# Fitting a Minibinder to a DUF3024 Protein, Side Chain by Side Chain

The target is a DUF3024 domain-containing protein from Geoalkalibacter, and the binder is a 65-residue minibinder. All structures and outcomes here are computed: each result is a predicted change in binding, and nothing has been measured.

Target sequence: MQDTQLDIVRQKIAEHSRLAGCRATRQDAEVHLARGDDLFARLIPTPSAGRWRMEYFHNQERWEIIEFQGTLDACLDYLGEHPHYLFFE

Starting binder sequence: MPHARIRELVRTQKRPEMARYRERARILLEAWDKSGGKGEHARVARHRLRRLERKMIRKARRLAQ

Predicted structure:
Amino acid sequence: MQDTQLDIVRQKIAEHSRLAGCRATRQDAEVHLARGDDLFARLIPTPSAGRWRMEYFHNQERWEIIEFQGTLDACLDYLGEHPHYLFFE
Amino acid sequence: MPHARIRELVRTQKRPEMARYRERARILLEAWDKSGGKGEHARVARHRLRRLERKMIRKARRLAQ
């Protein structure tokens, strides 16, 4: 079973200094991001090809909108530039 | 100074058990400061700072026992 998008996300995470230590898992059409077992963000495809939206996991209770959309690469760069989304607190 | 209590906790709570809390607080305070206290990033940072501050106070009390 091959998941090229998930592989790309995992490689980008491993290469990015601010995302190192995070892990990515596939959940249906979404890619979920965690530090250890704590989910903190998810990447969600939009109807526009190649364009993704994001949500962060607030208080371990609910997903909230991150006001940014773009390619997977741009979304991961955005998360690296805004590390307040990378931790659950 | 906004968020004065958690800034003080970051300066004073030096135990290794507090290190993750200190690092997360620094990240959130930076997001608050860079936003000028307004907008989406400030709102996210404020909510998370308030929760983290309570966690830090509780943890510090437990470590002092």

The site poses a mixed chemical problem. The target's chain ends in F87, F88 and E89, which put greasy aromatic rings beside a negative charge. Next to them lie P83, H84 and Y85 on a short helix, Y56 and H58 on a strand, and the loop residues N59 and E67. A good binder must cover the rings, answer the acid and satisfy the polar groups between them.

The starting binder uses two helices. On helix 2, R24 pairs with target E89, while I27, L28 and A31 pack around H84. On helix 3, E40, H41, V44, H47, R48, R51 and K55 run from the E67 loop to E89. Each variant below mutates the best design so far and is compared with it.

## R48->K/R51->S

Both mutations fall on helix 3, and together they make predicted binding much stronger. R48 hydrogen-bonds to the target backbone at F57, H84 and F87; K48 keeps the H84 and F87 bonds and the contact with E89. R51 gives up its hydrogen bond to N59 when it becomes serine, which still touches E89. Lysine preserves the positive charge near E89, but the contacts don't show where the gain comes from. This variant becomes the best design so far.

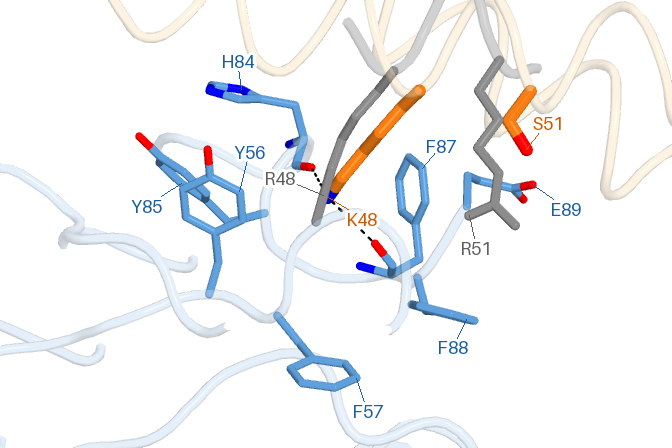
Close-up of R48->K and R51->S in the binder, old side chains gray and new ones orange, with target residues Y56, F57, H84, Y85, F87, F88 and E89 in blue. Dashes in these pictures mark polar contacts in a single prediction; the text follows the consensus of the predictions, so the two can differ.

## L28->S/R43->V

Here the predicted binding is about the same. L28, on helix 2, packs against target H84 and F87; S28 loses H84 and keeps only a marginal contact with F87. R43, on helix 3, has no steady contact with the target, and neither does V43. Small gains elsewhere, such as H47 hydrogen-bonding to the backbone of E89, may offset the lost leucine packing. The best design so far stays in place.

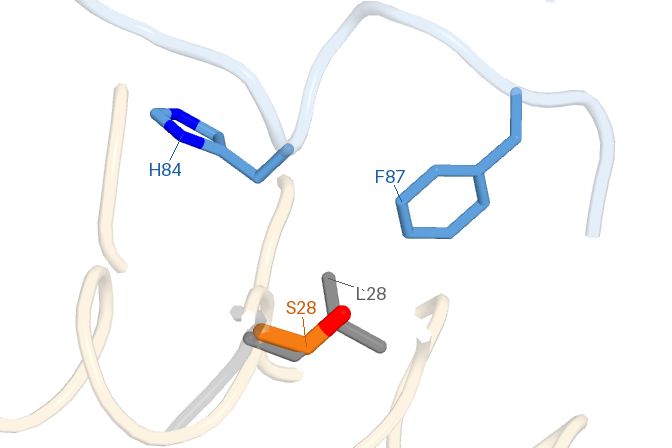
Close-up of L28->S in the binder, near target residues H84 and F87.

## L28->E/K48->V

Predicted binding is much weaker. The leucine on helix 2 packs on H84 and F87, while K48 on helix 3 bonds to the backbone of both and touches E89. With glutamate and valine in their places, the model finds no reliable placement, so the new contacts can't be read. One plausible reason is charge: the pair adds an acid and removes a base near the target's E89. The variant is set aside.

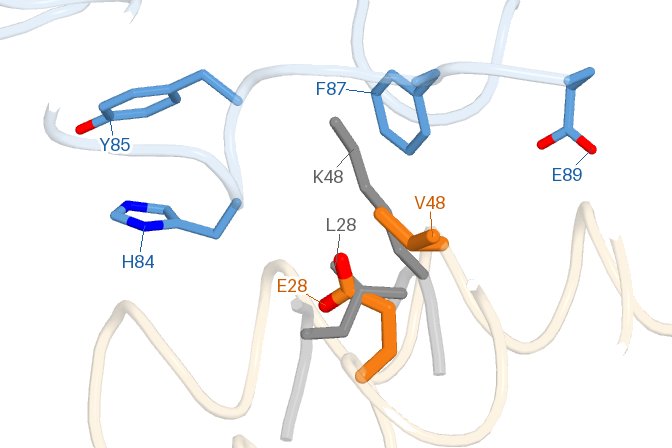
Close-up of K48->V and L28->E in the binder, near target residues H84, Y85, F87 and E89.

## E40->L/L52->F

This pair on helix 3 leaves predicted binding much weaker. E40 hydrogen-bonds to Y85 and to the backbone of E67, although its own negative charge sits close to that of E67. L40 instead packs on Y56, E64, I66 and Y85, and F52 adds F87 to the E89 contact that L52 already has. Meanwhile R24 loses its salt bridge with E89. Leucine's side chain cannot hydrogen-bond, so the extra greasy contact probably doesn't repay what E40 supplied. The earlier design is kept.

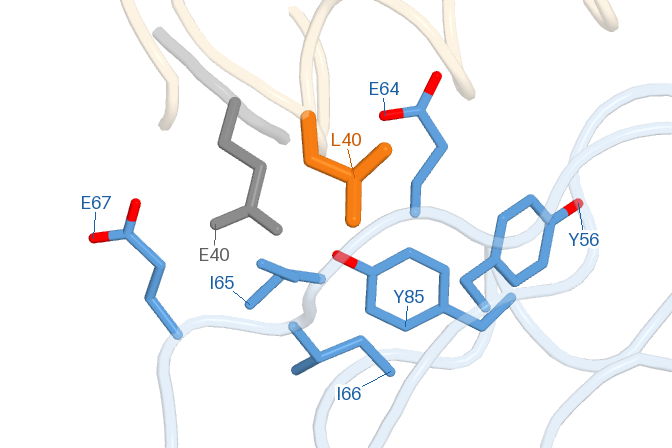
Close-up of E40->L in the binder, near target residues Y56, E64, I65, I66, E67 and Y85.

## A31->Y/S51->N

Again predicted binding is much weaker. A31 is a small helix 2 residue resting against H84, and S51 on helix 3 touches E89. The model gives no dependable position for the new tyrosine and asparagine. Tyrosine is far bulkier than alanine, so crowding near H84 is a reasonable suspicion, though the two mutations aren't separated. Neither goes forward.

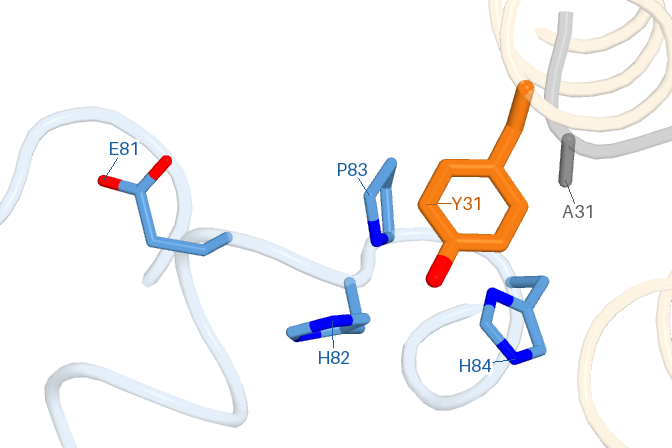
Close-up of A31->Y in the binder, near target residues E81, H82, P83 and H84.

## R24->W/H41->S

The prediction is for much weaker binding. On helix 2, R24 packs on F87 and forms a salt bridge with E89; W24 keeps the ring contact but not the charge pairing. On helix 3, H41 hydrogen-bonds to Y78 and packs on H82, H84 and Y85, whereas S41 reaches only H84. I27 also loses its contacts with H84 and F87. An uncharged tryptophan cannot answer E89, which may be part of the cost. The best design so far is unchanged.

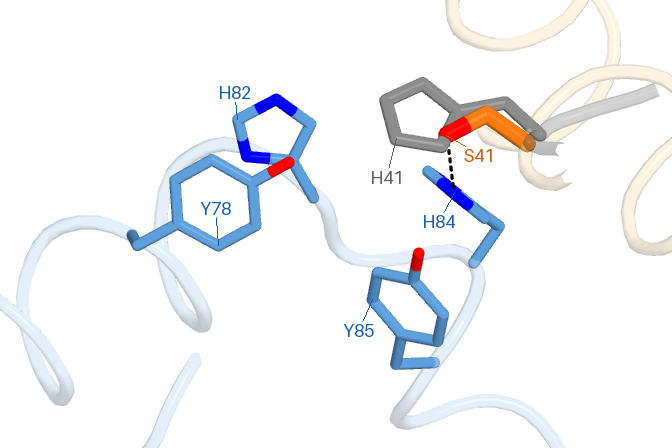
Close-up of H41->S in the binder, near target residues Y78, H82, H84 and Y85.

## R43->E/L52->E

Two new acids on helix 3 come with much weaker predicted binding. R43 has no steady contact to lose, but L52 packs against target E89. The variant has no trustworthy modelled pose. Glutamate at 52 would place one negative charge near another, so repulsion is a likely contributor. Both mutations are dropped.

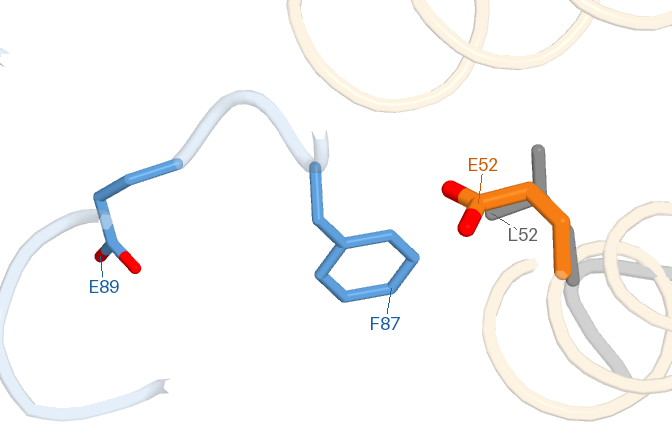
Close-up of L52->E in the binder, near target residues F87 and E89.

## I27->V/S35->T

For this helix 2 pair, predicted binding is much weaker. I27 packs on P83, H84 and F87; V27 holds P83 and F87 but lets go of H84. Position 35 has no steady target contact before or after, which draws attention to 27 without proving it responsible. Valine is slightly smaller than isoleucine, and that may be enough to leave H84 poorly covered. I27 stays.

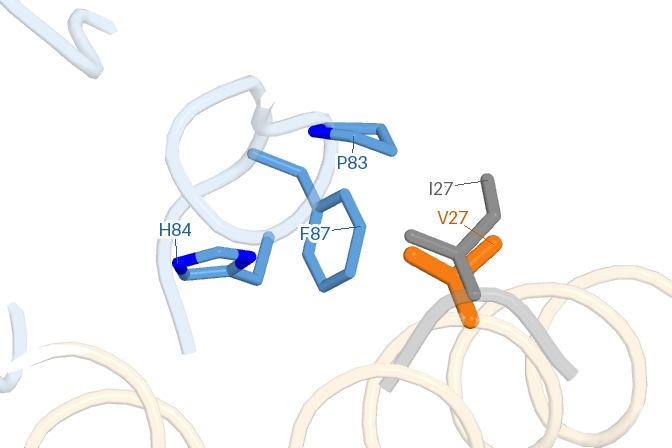
Close-up of I27->V in the binder, near target residues P83, H84 and F87.

## I27->K/L28->A

Predicted binding is again much weaker. Both residues sit on helix 2 and both pack on H84 and F87, with I27 also covering P83. The new pair has no settled placement, so its contacts remain unknown. Lysine brings a charge to a greasy position and alanine shortens its neighbor, so lost hydrophobic cover is the likely problem. The best design so far carries on as before.

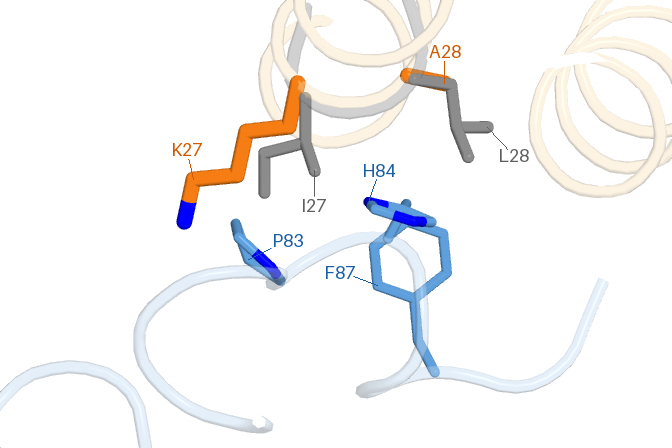
Close-up of I27->K and L28->A in the binder, with the variant laid onto the earlier design's pose, near target residues P83, H84 and F87.

## I27->M/V44->Q

This variant, too, has much weaker predicted binding. I27 on helix 2 covers P83, H84 and F87, and V44 on helix 3 packs on Y56, H84 and Y85. No reliable pose emerges for the replacements. Glutamine puts a polar group where valine makes only packing contacts, a plausible penalty, but the methionine could matter equally. Neither mutation is adopted.

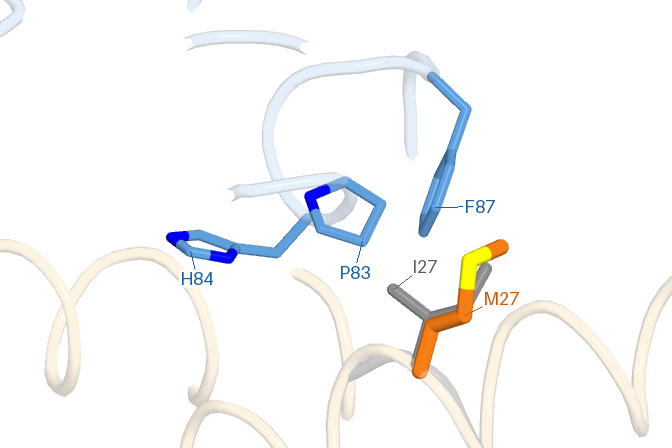
Close-up of I27->M in the binder, with the variant laid onto the earlier design's pose, near target residues P83, H84 and F87.

## E40->Q/S51->R

With these two helix 3 mutations, predicted binding is stronger. Q40 keeps E40's hydrogen bonds to Y85 and the backbone of E67, and adds one to the backbone of I65. R51, the residue the starting binder had here, regains the bond to N59 and also bonds to the backbone of E89. Glutamine removes a negative charge from beside E67, which probably helps, though arginine may share the credit. Both are carried forward in a new best design.

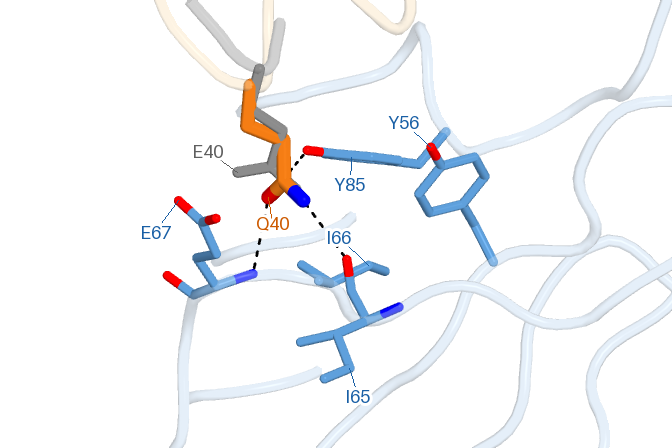
Close-up of E40->Q in the binder, near target residues Y56, I65, I66, E67 and Y85.

## R24->F/H41->Q

Predicted binding is much weaker. R24 pairs with E89 and packs on F87 from helix 2, and H41 on helix 3 bonds to Y78 while packing on H82, H84 and Y85. The model can't place their replacements with confidence. Phenylalanine has no charge to offer E89, a likely loss, while the effect of glutamine can't be separated. The design keeps R24 and H41.

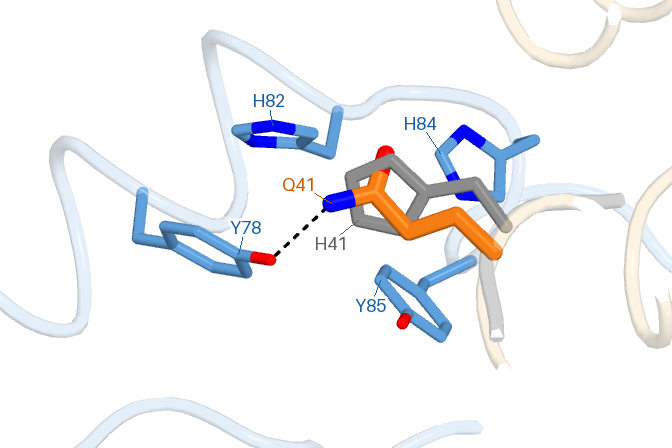
Close-up of H41->Q in the binder, near target residues Y78, H82, H84 and Y85.

## L28->Y/H47->F

Predicted binding is stronger with this aromatic pair. Y28 on helix 2 still packs on H84, and trades the contact with F87 for packing and a hydrogen bond at E89. F47 on helix 3 continues to pack on H58 and N59 but gives up the hydrogen bond H47 makes to N59. Tyrosine combines a ring with a polar hydroxyl, which seems to suit a site where H84 and E89 are neighbors. Both mutations join the best design so far.

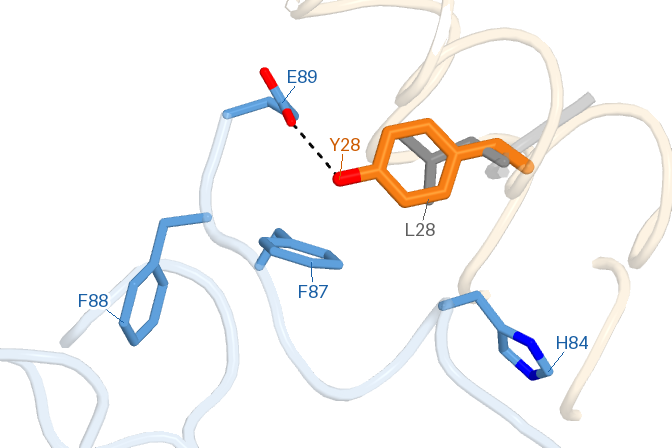
Close-up of L28->Y in the binder, near target residues H84, F87, F88 and E89.

## R24->H/K48->V

The outcome is much weaker predicted binding. R24 now also bonds to the backbone of F88, besides its salt bridge with E89; H24 manages a hydrogen bond to E89 and packing on F87. On helix 3, V48 touches E89 but loses K48's bonds to the backbone of H84 and F87. Y28 also lets go of E89. Valine's side chain has neither charge nor hydrogen-bonding ability, so it probably can't stand in for lysine. The variant is rejected.

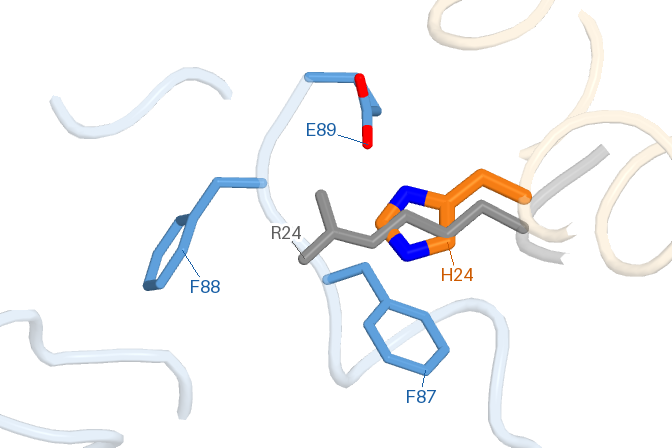
Close-up of R24->H in the binder, near target residues F87, F88 and E89.

## I27->M/Y28->I

Changing these helix 2 neighbors makes predicted binding much weaker. I27 packs on P83 and H84; M27 packs on P83 and F87 instead. I28 keeps H84 but loses both of Y28's contacts with E89. Farther away, H41 drops its bond to Y78, even as binder E30 gains a salt bridge with target R18. Isoleucine lacks tyrosine's hydroxyl, which probably explains the lost bond to E89, though not necessarily the whole decline. I27 and Y28 remain.

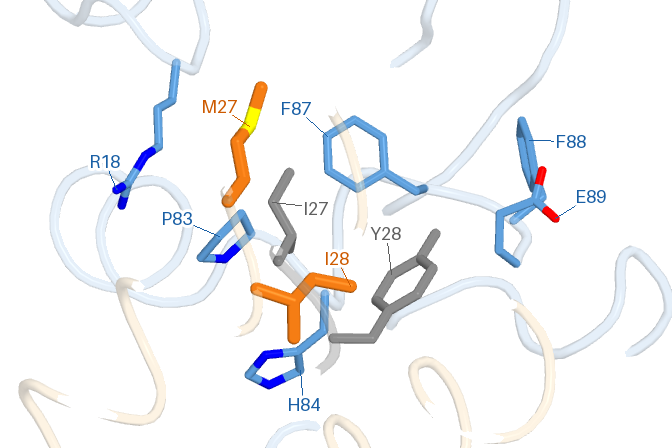
Close-up of I27->M and Y28->I in the binder, near target residues R18, P83, H84, F87, F88 and E89.

## R24->Q/K55->M

Removing two positive charges, one from each helix, gives much weaker predicted binding. R24 and K55 both form salt bridges with E89. Q24 retains only packing on F87, and M55 only packing on E89. New contacts from I27 and Y28 to F87 don't rescue the variant. The simplest inference is that E89 needs charged partners, although the two losses can't be weighed separately. Both basic residues are kept.

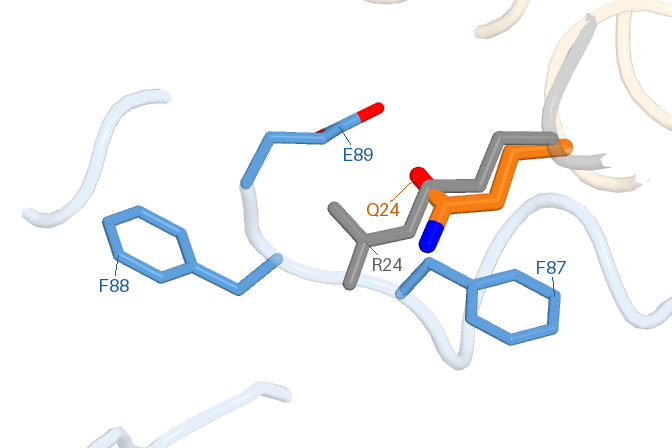
Close-up of R24->Q in the binder, near target residues F87, F88 and E89.

## I27->N/Q40->F

Predicted binding is much weaker once more. I27 packs on P83 and H84 from helix 2, while Q40 on helix 3 bonds to Y85 and to the backbone of I65 and E67. The variant gives no pose firm enough to interpret. The swap puts a polar side chain at a greasy position and a greasy one at a polar position, a likely mismatch on both counts. The best design so far holds.

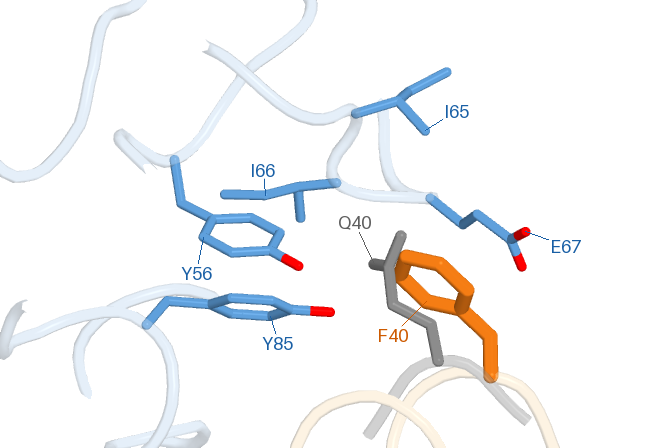
Close-up of Q40->F in the binder, near target residues Y56, I65, I66, E67 and Y85.

## Y28->L/F47->R

Predicted binding is weaker, though the drop is less severe than a collapse. L28 packs on H84 and F87 but loses Y28's hydrogen bond to E89. On helix 3, R47 replaces F47's packing on N59 with hydrogen bonds to Y56 and H58 and a salt bridge with E64, yet its charge also lies close to target R62. That like-charge proximity may blunt the new polar contacts. Y28 and F47 stay.

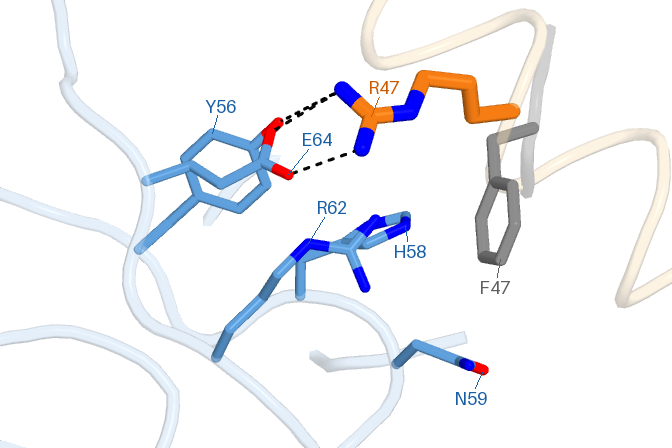
Close-up of F47->R in the binder, near target residues Y56, H58, N59, R62 and E64.

## H41->L/L52->H

These helix 3 mutations make predicted binding much weaker. H41 bonds to Y78 and packs on H82, H84 and Y85; L41 keeps only H82 and Y85. H52 adds a hydrogen bond to E89 while still packing on it, but K55 loses its packing there. Leucine can't replace histidine's polar contact with Y78, a probable part of the cost. Neither mutation is carried forward.

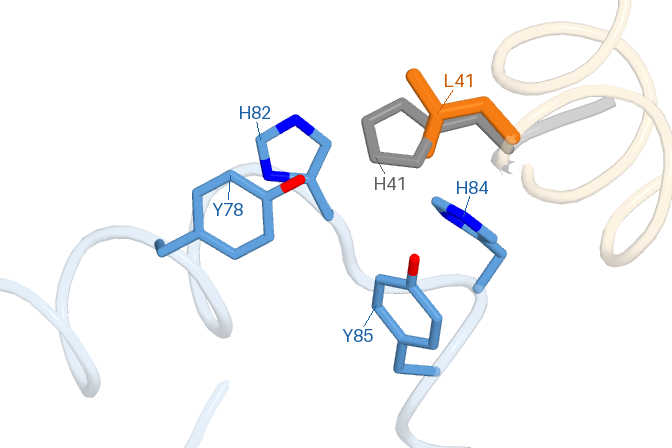
Close-up of H41->L in the binder, near target residues Y78, H82, H84 and Y85.

## The final design

The overall best is the design completed by L28->Y/H47->F. It differs from the start by L28->Y, E40->Q, H47->F and R48->K, with R51 back to its original identity. Its predicted binding is much stronger than the starting binder's, and its modelled interface is confident.

Final binder sequence: MPHARIRELVRTQKRPEMARYRERARIYLEAWDKSGGKGQHARVARFKLRRLERKMIRKARRLAQ

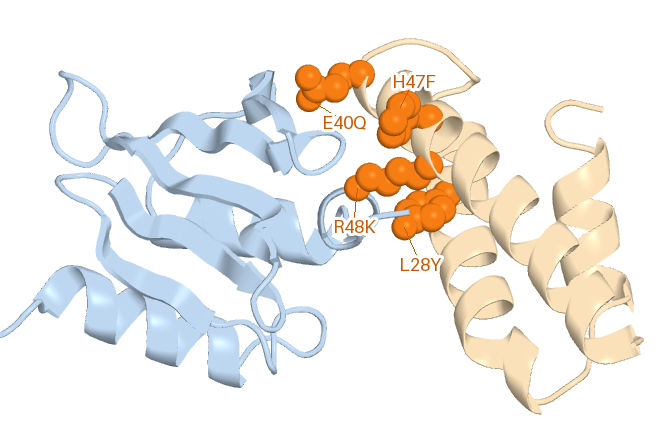
The whole final complex, with the target in pale blue, the binder in pale orange and the side chains that differ from the start as orange spheres.

## What this target wants from a binder

The predictions favor positive charge around the target's E89. R24 and K55 form salt bridges with it, and K48 lies against it while bonding to the backbone of H84 and F87. Every replacement tried at R24 and both trials of valine at 48 fare much worse, though always alongside another mutation. An acid at 52 is best avoided.

Around P83 and H84, the predictions favor isoleucine at 27: valine, methionine, lysine and asparagine all accompany large losses. Position 28 is more tolerant, since serine changes little, but tyrosine looks best because it serves both H84 and E89. Keeping A31 small and V44 greasy seems prudent, on the evidence of a single paired trial each.

Near Y85 and E67, position 40 favors a neutral side chain that can hydrogen-bond: glutamine accompanies a gain, and leucine and phenylalanine accompany large losses. H41 is worth preserving, as serine, glutamine and leucine all coincide with much weaker predicted binding. At 47, phenylalanine against H58 and N59 is favored over arginine, again only in paired trials.

The broader lesson is to match each part of the site in kind, with basic groups for the acid, snug greasy cover for P83 and H84, and neutral polar groups near E67. A new contact is not automatically a gain, because several variants add contacts and are still predicted to bind less well.